# Side-chain swaps in a minibinder against YtfE

The target was the bacterial iron-sulfur cluster repair protein YtfE.

Target sequence: MKATEALKHEHEAVKLMMRIMEAISARIRSGIKVQRQDLDNMTDFLRVFVDQCHHAKEEDILFPVLEDAGIPKTGGPIGVMLAEHELGREYTRNISRNLINFEAADNSRAIELAKNMKAYIELLDEHILKENDVLFQMADKVLTEEVQEKLYDRFEELEEEVIGLGKHEELHKMLEKMSAVYLT

Starting binder sequence: MIKQVGEKVEKYRAKYGLSDQVTATLWILLIAKIENPDYKVPRFSLDDFTDEEVSNLKKALDEALELYFAEQ

A model of the two together, with the target as the first chain:
Amino acid sequence: MKATEALKHEHEAVKLMMRIMEAISARIRSGIKVQRQDLDNMTDFLRVFVDQCHHAKEEDILFPVLEDAGIPKTGGPIGVMLAEHELGREYTRNISRNLINFEAADNSRAIELAKNMKAYIELLDEHILKENDVLFQMADKVLTEEVQEKLYDRFEELEEEVIGLGKHEELHKMLEKMSAVYLT
Amino acid sequence: MIKQVGEKVEKYRAKYGLSDQVTATLWILLIAKIENPDYKVPRFSLDDFTDEEVSNLKKALDEALELYFAEQ
């Protein structure tokens, strides 16, 4: 399998969580109670699946190979992607901080939480679009099929080490459950 | 394609005195337009730029595209 195709498949899971986050954010802004477990599952997904796994595959494995192929970091596409990853980490930290002792009745904290969630969603929507439509198209043109397969193998090794056996299935089951609650 | 894109980006970075951030955006948009000539430049890509930076970016993009396709 191509490494770029594997990342595009993961983007679909991220986009689904962002749709769930939009619904959660709307409930929070309206003062509607959201189950604490759902908020914890949301932040776990952002920290583990998106940052520790997906972005690590890009930062530690894909992007260095693209830089070697002539796609620049400073003054180029790789630098933009890396800066957006760091901003996403900042929003994830802010969301987690907002959730410490969070109660929906606290209007000022609810507003701040929803604001950080919205900023994260808007950032990641644009980020994914640029990766799928621009950067990964470049990658497919400069990388051979053999290199793509080697990168995919390294992605599988990283995923197994970072999230371990069983965690991937847990995240998919969690995502399906949350979709049934928030997107029906 | 990457070598040709890099040469055009450097040429028009120098011509218009583009910052690193504007230059990076030129890279992304040039590739997007080469892959899909009907690609619409999203306004969200331009939100942090001044009016002068946006003007120079659009000029650089148009000129780089023209030169790139003339060389094909």
């Amino acid at each position: 399998m191509k490494a770029t195709e594997a990342l595009k498949h993961e983007h679909e899971a991220v986009k689904l969580m962002m749709r769930i986050m939009e619904a959660i954010s709307a409930r929070i802004r309206s003062g509607i109670k959201v189950q604490r477990q759902d908020l914890d599952n949301m932040t776990d997904f952002l920290r583990v699946f998106v940052d520790q796994c997906h972005h690590a595959k890009e930062e530690d494995i894909l992007f260095p190979v693209l830089e070697d192929a002539g796609i620049p970091k400073t003054g180029g596409p790789i630098g933009v992607m890396l800066a957006e990853h760091e901003l996403g980490r900042e929003y994830t930290r802010n969301i987690s901080r907002n959730l410490i002792n969070f109660e929906a009745a606290d209007n000022s904290r609810a507003i701040e939480l929803a604001k950080n969630m919205k900023a994260y969603i808007e950032l990641l929507d644009e980020h994914i679009l640029k990766e799928n439509d621009v950067l990964f198209q470049m990658a497919d043109k400069v990388l051979t099929e053999e290199v793509q397969e080697k990168l995919y193998d390294r992605f599988e090794e990283l995923e197994e080490e970072v999230i371990g056996l069983g965690k991937h299935e847990e995240l998919h089951k969690m995502l399906e459950k949350m979709s049934a609650v928030y997107l029906t | 394609m990457i070598k040709q894109v890099g040469e055009k980006v450097e040429k028009y970075r120098a011509k218009y005195g583009l910052s690193d951030q504007v230059t990076a955006t030129l890279w992304i948009l040039l590739i997007a337009k080469i892959e899909n000539p009907d690609y619409k430049v999203p306004r969200f890509s331009l939100d942090d730029f001044t009016d002068e930076e946006v003007s120079n970016l659009k000029k650089a993009l148009d000129e780089a595209l023209e030169l790139y396709f003339a060389e094909q």

All structures and outcomes here were computed predictions, untested by experiment.

## Step 1: I2→R, A24→V and I28→M

The variant with I2→R, A24→V and I28→M was predicted to bind far worse than the starting design. Originally, I2 in the binder's first helix lay against target G70, M138 and V142. In its second helix, A24 sat on target G75 and G76, while I28 covered target P77, V80 and V134. The variant could not be placed reliably on the target, and no single swap could be blamed. The starting design remained the current lead.

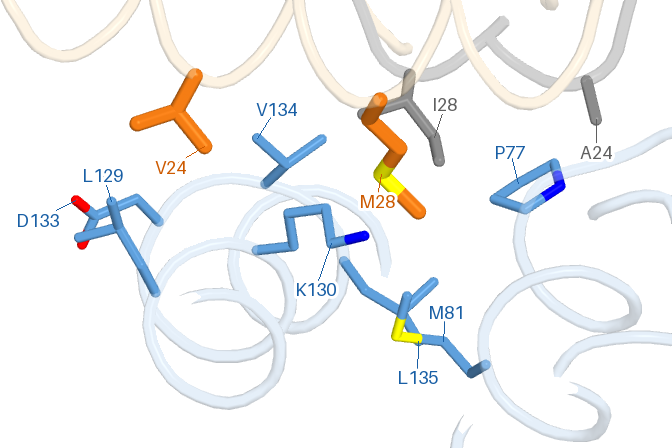
I28→M and A24→V, with old side chains in gray, new ones in orange, and target residues including P77, M81 and V134 in blue. In every panel, a dashed line is a polar contact in that particular model; some don't hold up in repeat predictions, and the text doesn't count them.

## Step 2: E35→K

The predicted effect of E35→K was a much weaker interaction. E35, in the binder's second helix, had formed a salt bridge with target K141. Lysine removed that pairing and would have brought like charges together, a likely reason why no dependable complex emerged. The glutamate stayed.

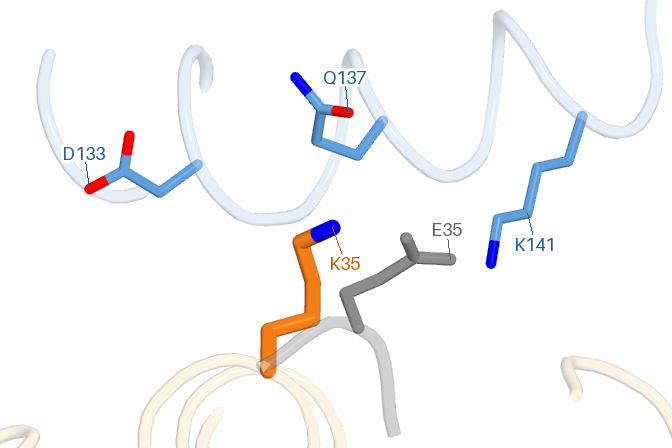
E35→K beside target D133, Q137 and K141.

## Step 3: A24→V

On its own, A24→V greatly weakened modelled binding. The binder's alanine had rested on the target loop at G75 and G76, close enough for a hydrogen bond between its backbone and that of G75. Glycines have no side chain and let a helix approach closely, so branched valine probably did not fit. The variant had no clear binding position and was dropped.

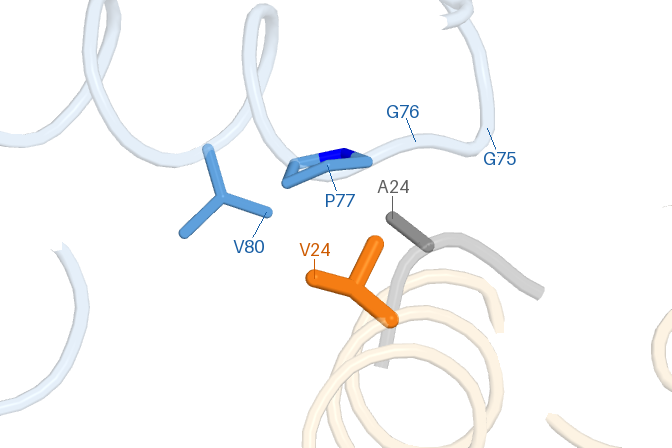
A24→V beside target G75, G76, P77 and V80.

## Step 4: W27→M, I31→M and E35→Y

The variant combining W27→M, I31→M and E35→Y was expected to bind far worse than the current lead. These positions ran along one face of the binder's second helix: W27 had met target P72, G76, P77 and M138, I31 had met target V134 and M138, and E35 had paired with target K141. Reshaping the nonpolar surface while removing the salt bridge may have cost too much, but without a trustworthy complex the effects could not be separated. None was kept.

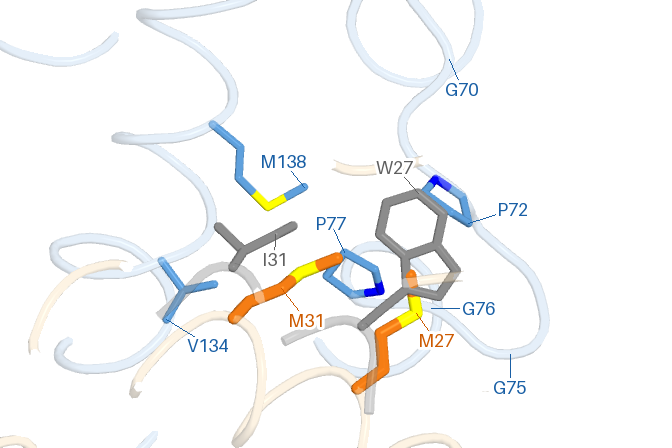
W27→M and I31→M among target residues including P72, P77, V134 and M138.

## Step 5: A24→T

What A24→T did in the prediction was weaken the interaction severely, leaving the binder's placement uncertain. Threonine is more polar than valine but branches at the same carbon. Their shared outcome suggested that bulk against target G75 and G76 mattered more than polarity. The current lead was unchanged.

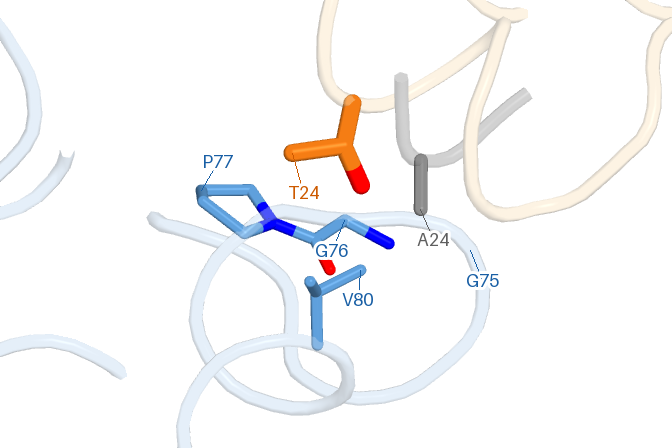
A24→T next to target G75, G76, P77 and V80.

## Step 6: W27→L

W27→L sharply reduced predicted binding. The binder's tryptophan had stretched from target P72, G76 and P77 across to M138, and flat aromatic rings often sit well against proline. Leucine kept the hydrophobic character but presumably lacked the area to span this patch. No reliable complex was obtained, and tryptophan stayed.

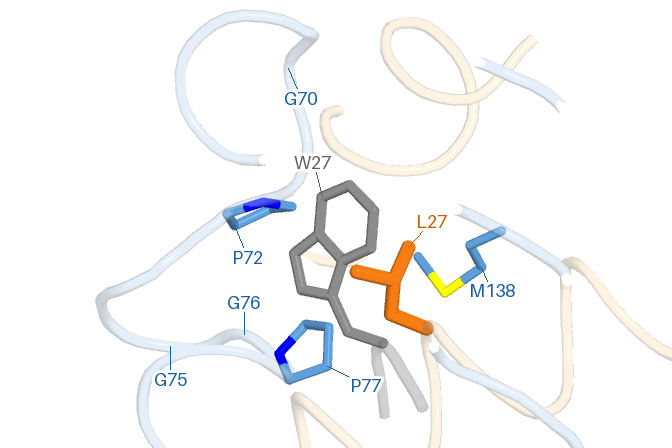
W27→L with target residues including P72, G76, P77 and M138.

## Step 7: I28→E

The I28→E variant was computed to bind far worse. The binder's isoleucine had occupied a nonpolar patch made by target P77, V80 and V134. Burying a carboxylate there would strip away its water with little in return, which may explain why the variant found no convincing position. It was set aside.

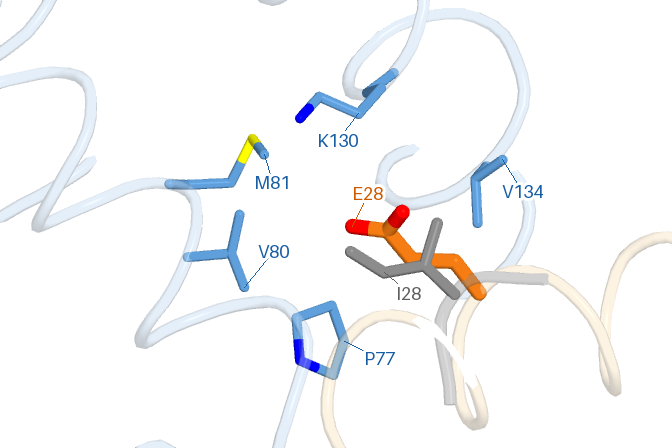
I28→E near target P77, V80, M81, K130 and V134.

## Step 8: I2→A, D20→E and A32→R

Together, I2→A, D20→E and A32→R left the modelled interaction much weaker. Alanine shortened the binder side chain that had reached target G70, M138 and V142. In the binder's second helix, D20 had only grazed target T74 and G75, and A32 had only grazed target V134. Lost hydrophobic contact or a bulky charge beside V134 could each have hurt, but the complex was too uncertain to tell. All three swaps were dropped.

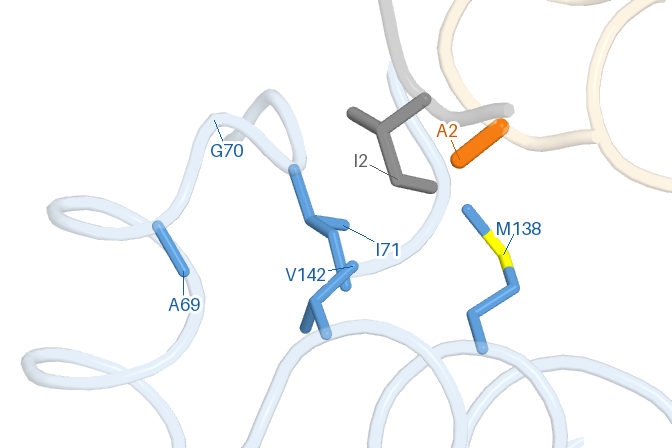
I2→A near target residues including G70, M138 and V142.

## Step 9: I2→W, D20→L and I31→F

I2→W, D20→L and I31→F weakened predicted binding. Binder W2 still met target G70 and V142 but lost M138. Binder L20 settled against target T74, and binder F31 added target Q137 and K141 to the V134 and M138 that isoleucine had touched. With gains and losses mixed, the contacts did not identify the cause. The starting design remained the current lead.

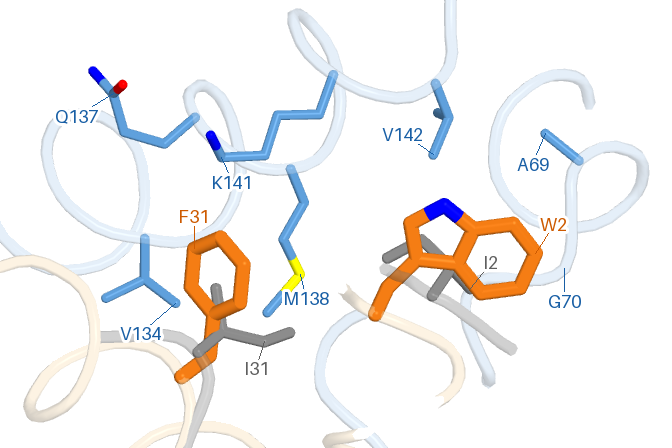
I2→W and I31→F with target residues including G70, V134, M138, K141 and V142.

## Step 10: A24→S, W27→I and I28→F

The variant with A24→S, W27→I and I28→F was predicted to bind far worse, and its position on the target was unresolved. It added a hydroxyl beside target G75, removed the broad ring over target P72 and P77, and brought a large ring to the patch around target V80. Losing binder W27 was a plausible contributor, given step 6, although the other swaps could also have mattered. None was carried forward.

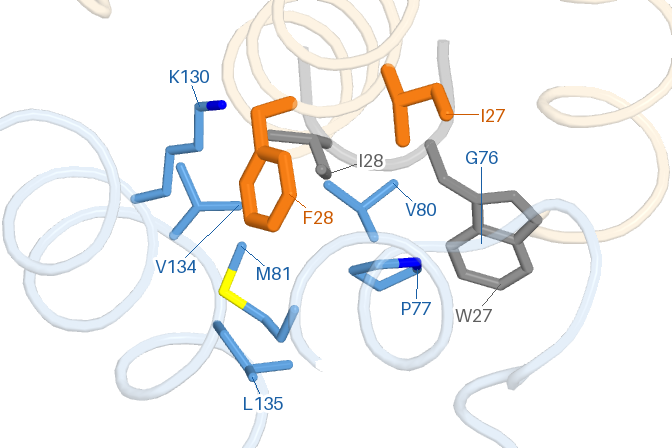
I28→F and W27→I with target residues including G76, P77, V80 and V134.

## Step 11: A24→G

The computed effect of A24→G was a much stronger interaction. Glycine only brushed target G75, G76, P77 and V80, and the backbone hydrogen bond to G75 disappeared. Elsewhere, binder D20 gained contact with target T74 and binder S45 gained a backbone hydrogen bond to target E126, while binder I2 lost target V142.

Glycine usually costs a helix some stability, but here even alanine's methyl group may have crowded the target loop. That reading also fitted the valine and threonine results. This variant became the current lead.

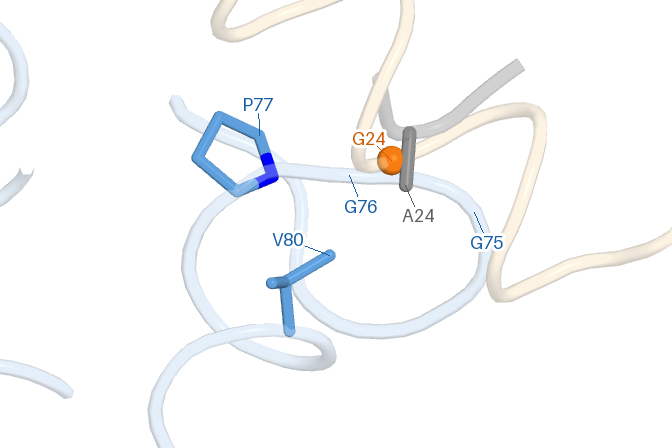
A24→G facing target G75, G76, P77 and V80.

## Step 12: I28→Y

I28→Y greatly weakened predicted binding relative to the new lead. Tyrosine kept isoleucine's contacts with target P77, V80, K130 and V134 and added M81 and L135, but binder F44 lost its backbone hydrogen bond to target E126. The large ring may have wedged in and shifted the binder, so that touching more of the target did not mean fitting it better. The swap was dropped.

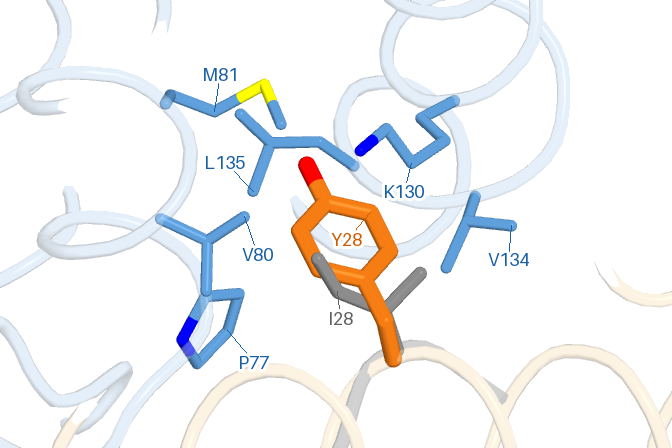
I28→Y among target P77, V80, M81, K130, V134 and L135.

## Step 13: I31→F

The I31→F variant was predicted to bind better. Phenylalanine retained target V134 and M138 and extended along their helix to Q137 and K141, whose side-chain carbons can support an aromatic ring. Binder I2 regained target V142 and binder A32 met target V134, while binder I28 lost target K130.

The wider coverage probably helped, and F31 joined G24 in the current lead. This pointed to I2→W or D20→L as the trouble in step 9, although that variant had also still carried A24.

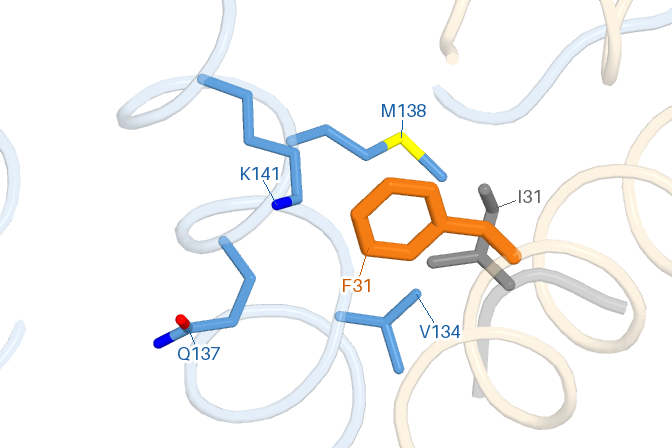
I31→F against target V134, Q137, M138 and K141.

## Step 14: F31→T, F44→R and S45→Y

The joint effect of F31→T, F44→R and S45→Y was a weaker modelled interaction. Threonine reached only target V134 and M138. In the binder's loop, R44 stayed against target E122 and E126 but lost the backbone hydrogen bond to E126. Binder Y45 kept its backbone bond to target E126 and leaned on K130, but lacked serine's side-chain hydrogen bonds to both.

Binder M1 also lost target K141, and binder A32 and Y39 lost target V134, though I28 regained target K130. Any of the swaps could have contributed, and none was kept.

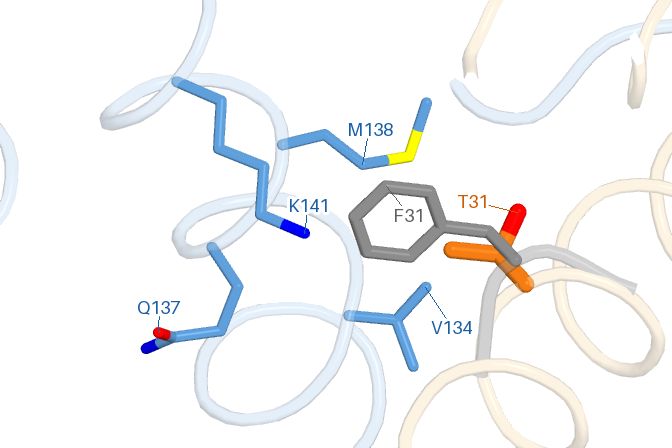
F31→T beside target V134, Q137, M138 and K141.

## Step 15: D20→F, G24→L and I28→Q

D20→F, G24→L and I28→Q severely weakened computed binding, and no credible arrangement emerged. Binder D20 had lain against target T74 and G75. Leucine put bulk where smaller residues had fared best, and glutamine offered a polar amide to target P77, V80 and V134. Earlier steps made these last two swaps the likelier causes, but neither was isolated. The current lead stood.

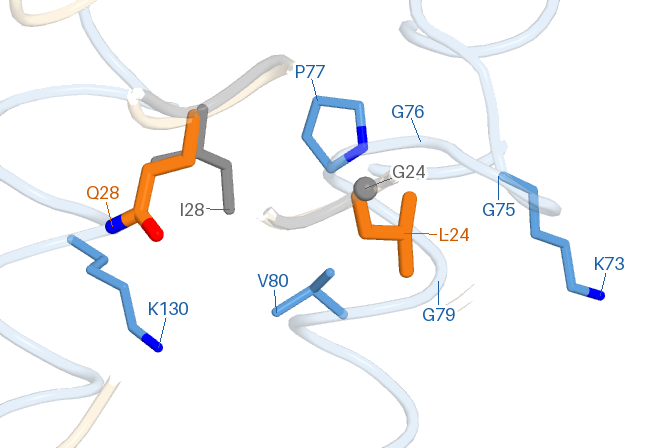
I28→Q and G24→L, with the variant laid onto the earlier design's pose, near target residues including G75, G76, P77 and V80.

## Step 16: F31→M

The F31→M variant was expected to bind worse. Methionine held on to target M138 but gave up V134, Q137 and K141. Binder A32 also lost target V134, while binder I28 picked up target K130. A flexible hydrophobic chain apparently could not replace the ring's broad face, so phenylalanine stayed.

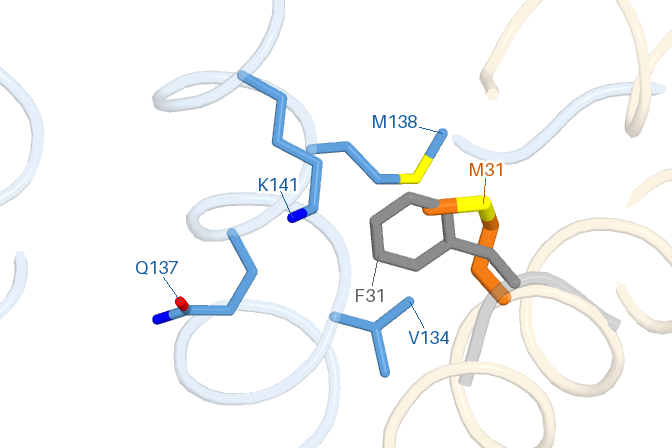
F31→M near target V134, Q137, M138 and K141.

## Step 17: T23→H

What T23→H did was weaken the predicted interaction. Like threonine, histidine at this position in the binder's second helix touched target G75, and it added a hydrogen bond to that residue's backbone. Binder G24 also formed a backbone hydrogen bond with target G75, while binder D20 lost target T74. The contacts did not clearly explain the decline, though exposed hydrogen bonds often gain little because they replace bonds to water. Threonine was retained.

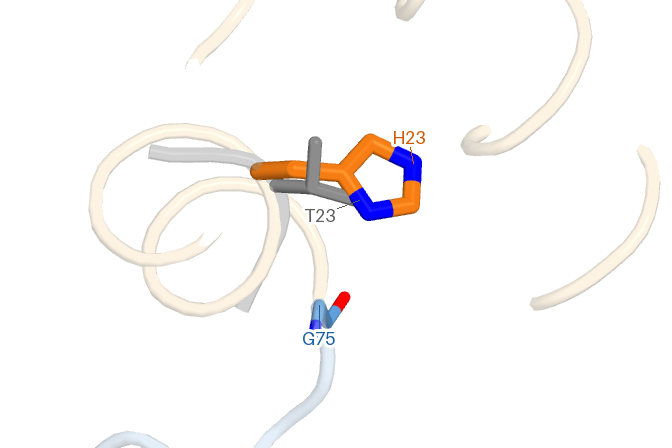
T23→H beside target G75.

## Step 18: I28→L, P42→S and D48→Q

I28→L, P42→S and D48→Q strengthened predicted binding. Leucine covered target P77, V80 and V134, as isoleucine had. In the binder's loop, S42 gave up proline's contact with target E126, and Q48 came just within reach of target K130, where aspartate had made no lasting contact.

Binder Q21 gained a hydrogen bond to the backbone of target G79, and binder Y39 traded target V134 for contact and a hydrogen bond with D133. Binder I2 lost target M138, and binder D20 lost target T74. The binder may have settled a little differently, but no individual swap could be credited. All three were kept.

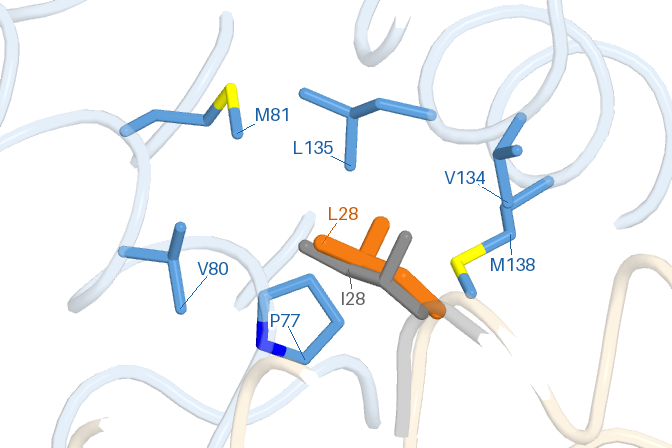
I28→L among target P77, V80, M81, V134, L135 and M138.

## The best design and what the target wanted

The step 18 variant ranked best overall, carrying A24→G, I28→L, I31→F, P42→S and D48→Q. It was predicted to bind far better than the start, with a confidently modelled interface.

Final binder sequence: MIKQVGEKVEKYRAKYGLSDQVTGTLWLLLFAKIENPDYKVSRFSLDQFTDEEVSNLKKALDEALELYFAEQ

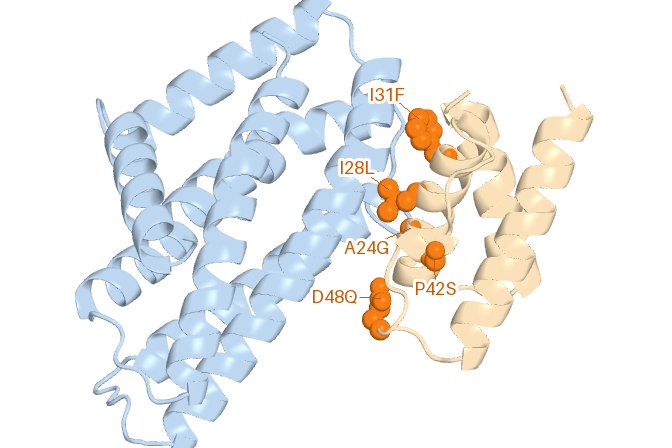
The whole final complex, with the target in pale blue, the binder in pale orange, and side chains that differ from the start as orange spheres.

The predictions favored a binder whose second helix lay close to the target's G75–G76 loop and covered the neighboring nonpolar surface. On that helix they preferred glycine at 24, tryptophan at 27 over target P72, P77 and M138, and leucine or isoleucine at 28 against target P77, V80 and V134. They also favored phenylalanine at 31, along the target helix from V134 to K141, and glutamate at 35 to pair with target K141.

Around this core, binder I2 met target V142, binder Q21 bonded to target G79, binder Y39 and R43 engaged target D133, and binder F44 lay on target L129, K130 and V134. None of these binder residues was changed alone, so their separate worth remained uncertain.

The predictions disfavored added bulk at binder position 24, a smaller aliphatic residue at 27, a negative charge or large ring at 28, loss of the ring at 31, a positive charge at 35, and histidine at 23. Side chains matched in size and chemistry to their patch of the target were favored over those that merely added contacts.